Side-chain substitutions in a minibinder against a putative pterin-4-alpha-carbinolamine dehydratase

The starting design was a 79-residue minibinder set against a helix and a neighbouring strand of a putative pterin-4-alpha-carbinolamine dehydratase from Thermoactinomycetaceae. All structures and effects came from computational evaluation of the interface, and none from experiment.

Target sequence: MKLKPEEIEARLCDFPEWSQQNGKMTRIFRFDTYLDGVRFVQRTADIAEELNHHPDMLLSYGQVEVSVTTHDAGGITEKDFELAHRIEEAG

Starting binder sequence: GEEEPRIEEVEQDGKYVLVRAKNVKKGSSVAVYRRNEDEKEWTEVREIEVTSDGDITFRFRNPEPRDFKIKVEIIPEQQ

Co-folded model of the target and the binder:
């Protein structure tokens, strides 16, 4: 179920490194090396498969931009916050 | 106008700070600074990179929920 704006804002207090940008929760994870970013992408992909909920990831030198949303709901849902929580444990 | 990046809202409600910015550009950042009453310098306490054009919202916990001054700036993308 798509969350209302006030619900998203309330939940963001527990996710201070994330922001809401254009219907998606977004965070940039930074790494000393390109290959550490690759390893993070792999760990995140494993989590996504386990939860059957997948983020967009943009790998660049020294960082991975992670964006999560629930396309079927047209916005952010509780599944996005669950995924974000699990991703933080991997980074 | 509505095309210029701007800080729309900075709310401090006890221990939480909410920031909303409008019309921000990919590659820019929104930075939050705090200053204690007995200090002269601003300390950056949060910076969020804008990853797509549009609006951005974020919230964080201010661990000292007193009457500190808060300043929020949009930092444009360096080329």
């Amino acid at each position: 179920m798509k969350l209302k704006p006030e619900e998203i804002e309330a939940r963001l207090c527990d996710f201070p490194e994330w922001s809401q940008q254009n219907g998606k929760m977004t965070r940039i994870f930074r790494f000393d090396t390109y290959l550490d970013g690759v390893r993070f992408v792999q760990r995140t992909a494993d989590i996504a498969e386990e939860l059957n909920h997948h983020p967009d990831m943009l790998l660049s030198y020294g960082q991975v931009e992670v964006s999560v949303t629930t396309h079927d709901a047209g916005g952010i849902t509780e599944k996005d916050f669950e995924l974000a929580h699990r991703i933080e444990e991997a980074g | 106008g509505e095309e210029e990046p701007r800080i729309e809202e900075v709310e401090q409600d006890g221990k939480y700070v909410l920031v909303r910015a409008k019309n921000v550009k990919k590659g820019s950042s929104v930075a939050v600074y705090r200053r204690n009453e007995d200090e002269k310098e601003w300390t950056e306490v949060r910076e969020i990179e804008v990853t797509s054009d549009g609006d951005i919202t974020f919230r964080f916990r201010n661990p000292e929920p007193r009457d500190f001054k808060i300043k929020v700036e949009i930092i444009p993308e360096q080329q």

The binder's fifth strand ran alongside the target strand, with Thr57 hydrogen-bonded, backbone to backbone, to target Gln20. The preceding loop, Thr51 to Asp53, met target Gln21 and Asn22. Binder Tyr16, Leu18 and Arg59 lay against the helix bearing target Glu9 and Cys13, while binder Arg20, Arg46 and Glu49 formed salt bridges with target Glu9, Glu17 and Arg30, respectively. Each variant was made from the incumbent, the best design so far, and compared with it.

(1) Val50Ser was predicted to be neutral. Valine, in the fourth strand, had only grazed target Gln21, whereas serine hydrogen-bonded to it. Binder Ser52 also gained hydrogen bonds to that glutamine, but Glu49 and Thr51 lost theirs. The bonding seems merely to have been redistributed, and the starting design remained the incumbent.

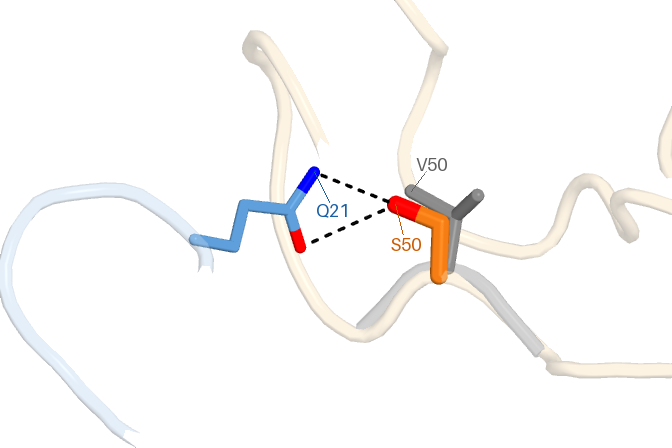
Val50Ser beside target Gln21, with the old side chain in gray, the new one in orange and target residues in blue. Here and below, any dashes link polar atoms that lie close in one sampled model; some don't hold up in repeat predictions, and the text doesn't count them.

(2) Arg61Lys ranked about level with the incumbent and was not kept. Neither side chain made a lasting target contact from this fifth-strand position, and the positive charge was preserved.

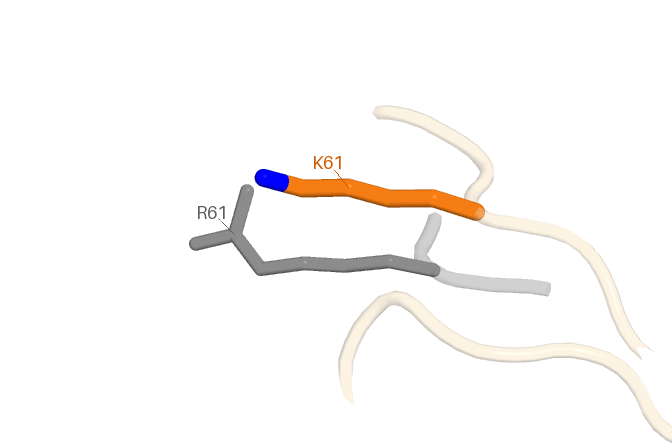
Arg61Lys, with no target residue close enough to be drawn.

(3) Thr51Val was a better predicted binder and became the incumbent. Threonine had hydrogen-bonded to target Gln21 and rested against target Thr26, Ile28 and Glu65. Valine gave up the side-chain hydrogen bond and the Ile28 contact but retained the rest, including the backbone bond to Gln21. Exchanging a hydroxyl for a methyl preserves the branched shape, and probably suited a partly sheltered site by making it cheaper to displace water.

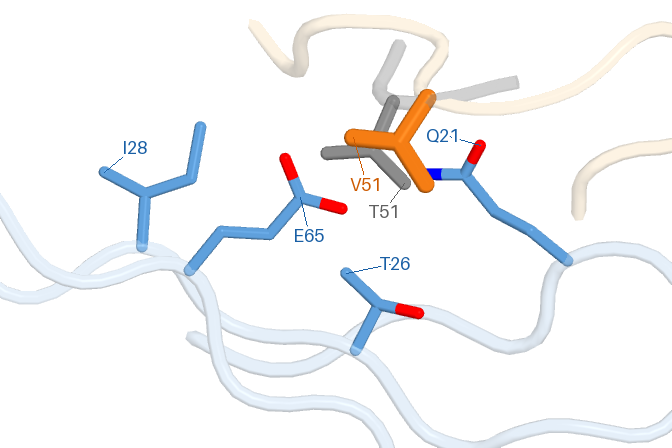
Thr51Val with target Gln21, Thr26, Ile28 and Glu65.

(4) Val51Asn scored far below the incumbent. The variant could not be placed reliably on the target, so its contacts were unknown. A polar amide without valine's branch at the beta carbon may have fitted poorly against target Thr26.

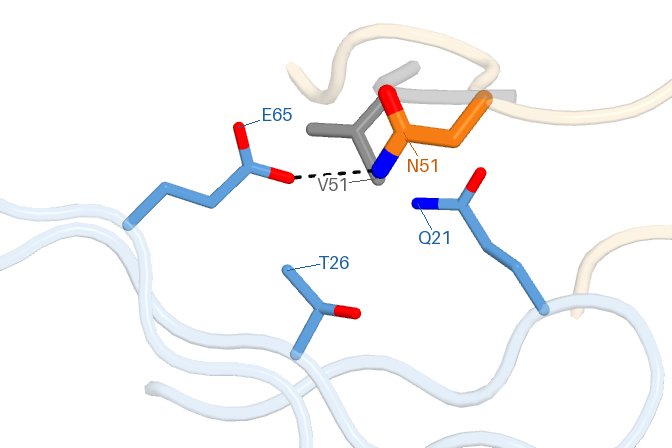
Val51Asn with target Gln21, Thr26 and Glu65.

(5) Arg20Asp left the ranking essentially unchanged and was not adopted. Arginine, in the second strand, had formed a salt bridge with target Glu9, while aspartate had no persistent partner. That bridge apparently contributed little, as is common for ion pairs exposed to water.

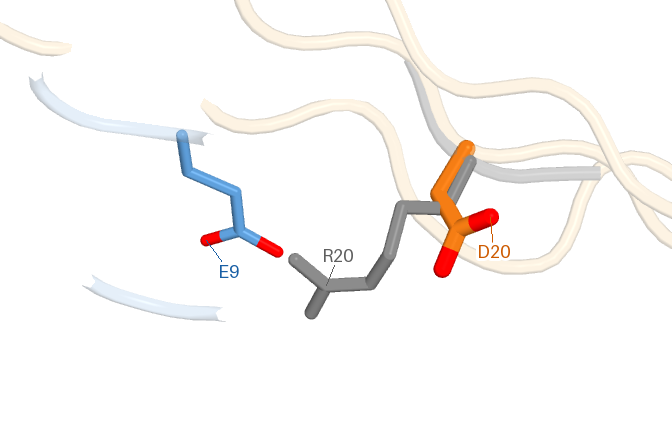
Arg20Asp with target Glu9.

(6) Arg59Glu was predicted to be strongly deleterious. Arginine had reached from the fifth strand to hydrogen-bond with the backbone of target Glu9 and lie against target Leu12 and Cys13. No dependable binding arrangement emerged with glutamate, whose negative charge may have been unwelcome beside a helix carrying target Glu9 and Asp14. Arginine stayed in the incumbent.

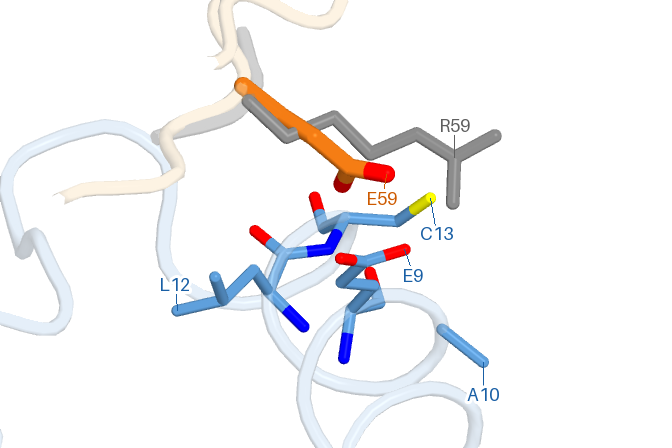
Arg59Glu laid onto the earlier design's pose, with target Glu9, Ala10, Leu12 and Cys13.

(7) Val51Leu ranked worse, and valine was retained. Leucine preserved the backbone bond to target Gln21 and the packing against target Thr26 and Glu65, and also reached target Ile28. Binder Arg59 gained packing against target Glu9. These additions do not explain the decline, although leucine's greater length and more distant branch may have fitted less comfortably.

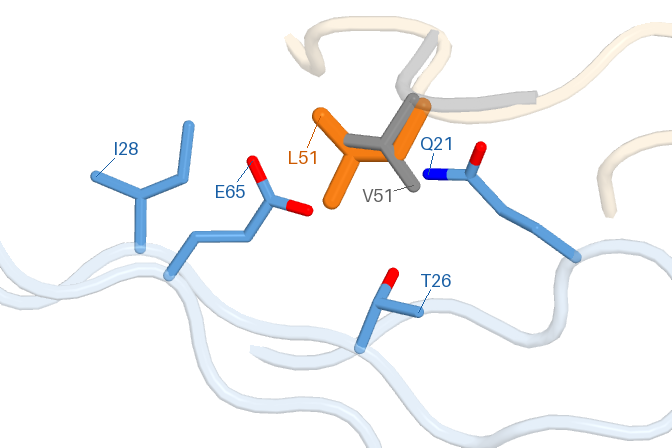
Val51Leu with target Gln21, Thr26, Ile28 and Glu65.

(8) Val51Tyr was a much poorer predicted binder than the incumbent, and its position on the target was uncertain. The aromatic ring was probably too large for the space valine occupied beside target Thr26 and Glu65.

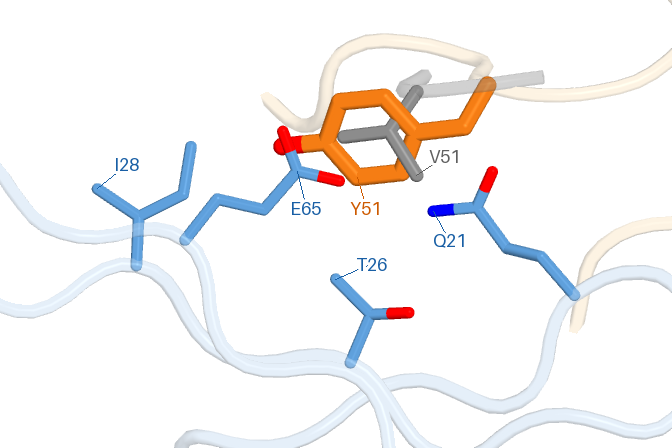
Val51Tyr with target Gln21, Thr26, Ile28 and Glu65.

(9) Val51Gly was expected to hurt severely and was discarded. The modelling found no trustworthy placement for it. Glycine offers nothing to replace valine's packing against target Thr26 and Glu65, and its flexibility may have loosened the loop.

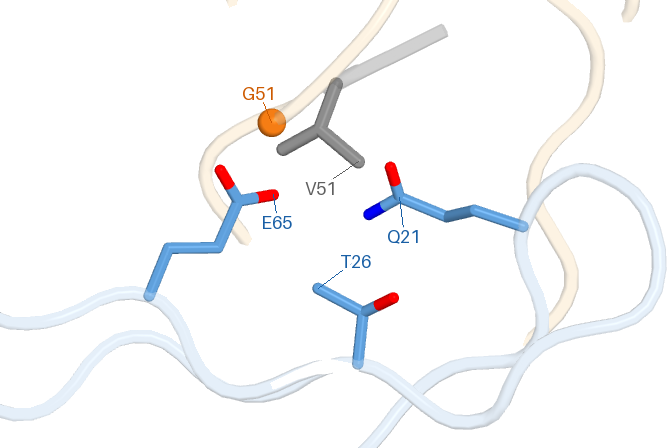
Val51Gly with target Gln21, Thr26 and Glu65.

(10) Arg59Gly scored far above the incumbent and replaced it, carrying Val51 forward. The hydrogen bond to target Glu9 disappeared, and glycine only brushed target Leu12, Cys13 and Pro16. However, binder Thr57 now packed against target Leu12, while binder Arg61 lay against target Cys13 and formed a salt bridge with target Asp14. Removing the long side chain probably let the strand settle against the helix. Glutamate had offered no comparable clearance and had added a negative charge.

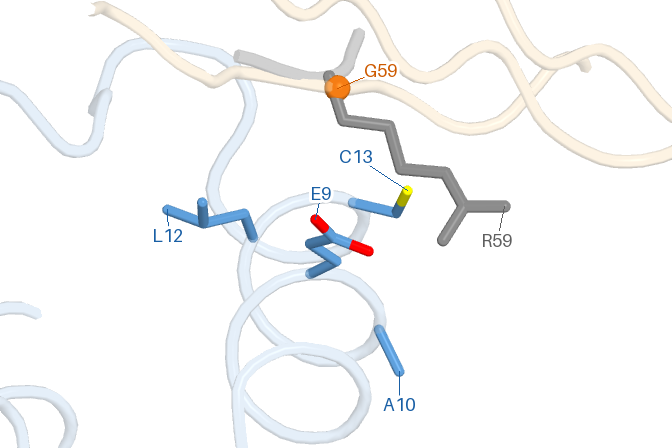
Arg59Gly with target Glu9, Ala10, Leu12 and Cys13.

(11) Phe60Tyr was predicted to be deleterious and was rejected. Phenylalanine, next along the fifth strand, had lightly touched target Cys13 and Pro16. Tyrosine made no sustained target contact, and binder Arg61 lost its packing against target Cys13. The added hydroxyl may have disturbed the seating of the strand.

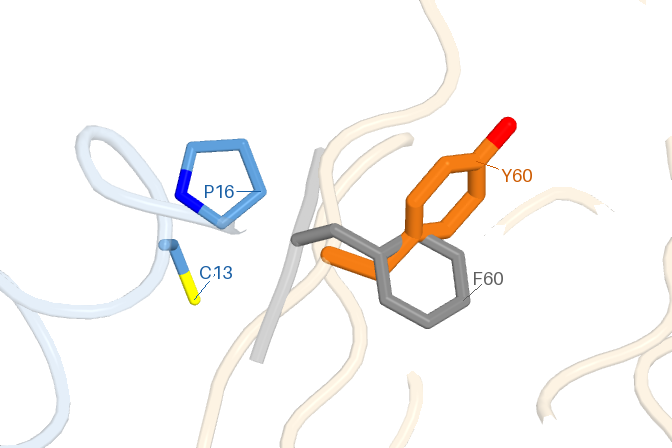
Phe60Tyr with target Cys13 and Pro16.

(12) Glu49Asp ranked much the same as the incumbent, which stood. From the fourth strand, aspartate reproduced glutamate's backbone bond to target Gln21, its packing against target Ile28 and its salt bridge with target Arg30. Either length of acidic side chain evidently served.

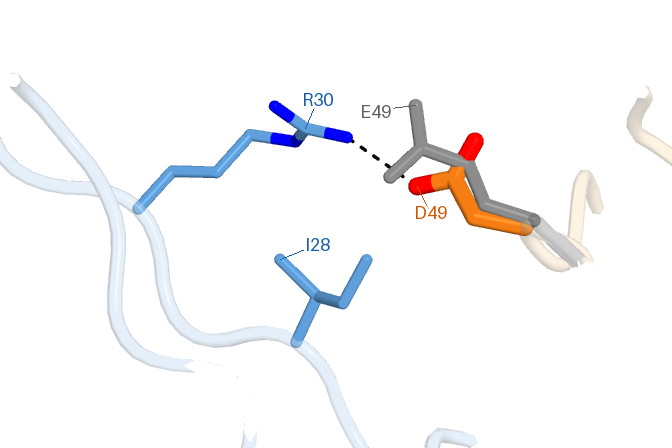
Glu49Asp with target Ile28 and Arg30.

(13) Ile56Gln ranked far worse, so isoleucine stayed. It had packed against target Ser19 and Gln21 from the fifth strand, whereas glutamine touched only Gln21. Binder Arg61 also lost its hold on target Cys13. A branched, nonpolar side chain favours strand geometry and probably covered this surface better than a flexible amide did.

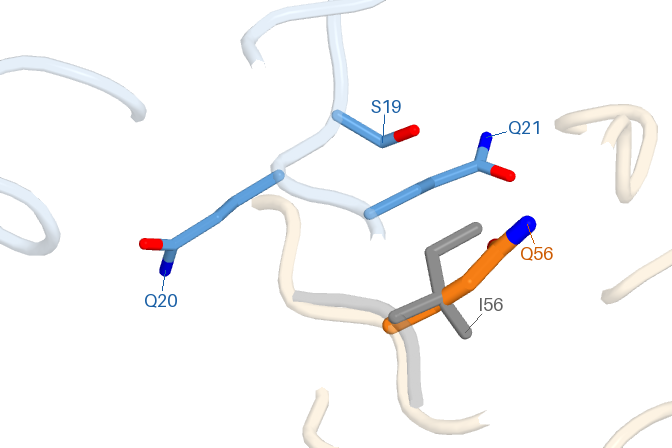
Ile56Gln with target Ser19, Gln20 and Gln21.

(14) Phe60Val was a poorer predicted binder and was set aside. The light contacts with target Cys13 and Pro16 vanished, as did the packing of binder Arg61 against target Cys13. Since both a smaller and a more polar replacement had this effect, phenylalanine may have helped to position the strand despite touching the target so little.

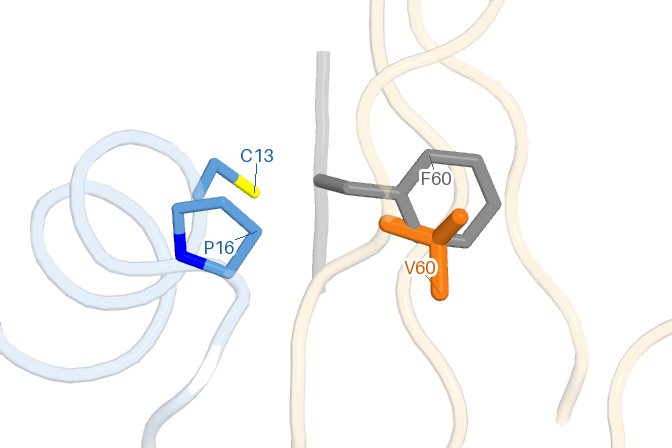
Phe60Val with target Cys13 and Pro16.

(15) Val17Phe scored below the incumbent and was not carried forward. Both side chains had only marginal contact with target Cys13 from the second strand. Elsewhere, binder Thr57 lost its packing against target Leu12, and binder Arg61 against target Cys13. The larger ring may have acted indirectly, shifting the binder's sheet relative to the helix.

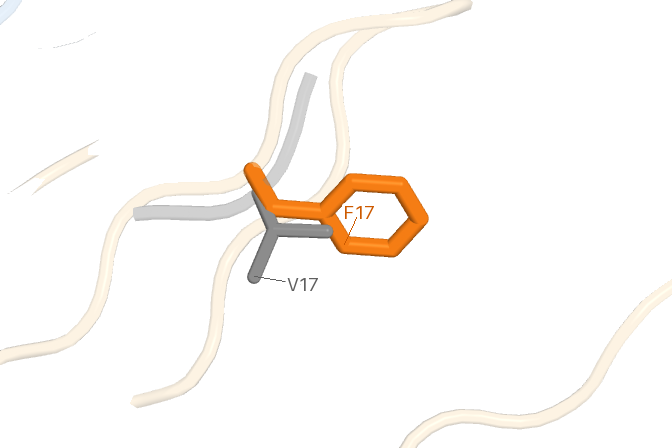
Val17Phe, with no target residue close enough to be drawn.

(16) Val51Gln was expected to hurt greatly and was rejected. In this incumbent, valine touched target Thr26, Ile28 and Glu65. Glutamine kept Thr26 and Ile28 but lost Glu65 and the backbone bond to target Gln21. Binder Glu49 parted from target Gln21 and Ile28, and binder Arg61 from target Cys13. Binder Ser52 and Asp55 gained backbone bonds to target Gln21, and Arg46 met target Glu17, evidently without compensating. The long polar side chain appears to have rearranged the loop.

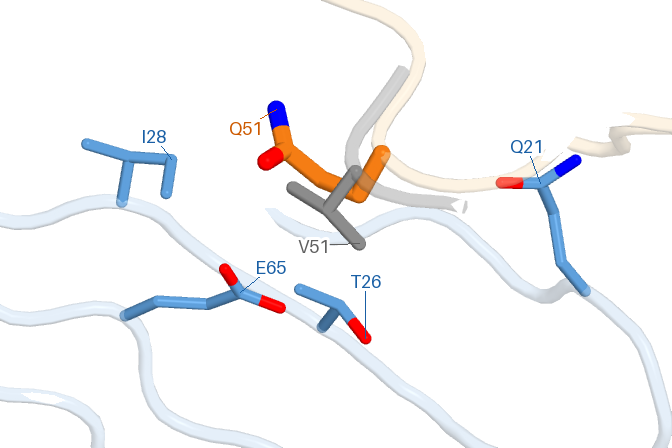
Val51Gln with target Gln21, Thr26, Ile28 and Glu65.

The best design overall was Thr51Val + Arg59Gly. It ranked far better than the starting design, and its interface was predicted with confidence.

Final binder sequence: GEEEPRIEEVEQDGKYVLVRAKNVKKGSSVAVYRRNEDEKEWTEVREIEVVSDGDITFGFRNPEPRDFKIKVEIIPEQQ

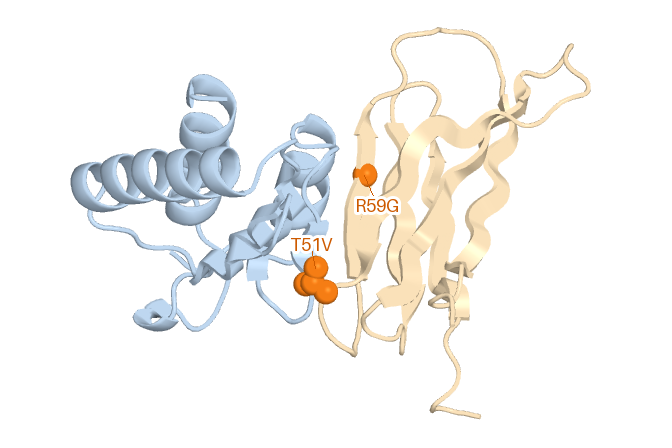
The whole final complex, with the target in pale blue, the binder in pale orange and the side chains that differ from the start as orange spheres.

For this target, the predictions favoured a binder strand paired with target Gln20 through Thr57, and a loop hydrogen-bonded to target Gln21 and Asn22. Binder position 51 called for a compact, beta-branched side chain against target Thr26, Ile28 and Glu65, with valine ahead of threonine. Larger residues, amides and glycine were disfavoured there. Position 59 did best as glycine, apparently making room for binder Thr57 and Arg61 to reach target Leu12, Cys13 and Asp14, and did very poorly as glutamate.

The predictions also preferred nonpolar isoleucine to glutamine at binder position 56, phenylalanine to tyrosine or valine at 60, and valine to a bulky ring at 17. Position 49 accepted either acid opposite target Arg30, and the salt bridge from position 20 appeared dispensable. Close shape matching between the binder's sheet and the target seemed to matter more than any added hydrogen bond.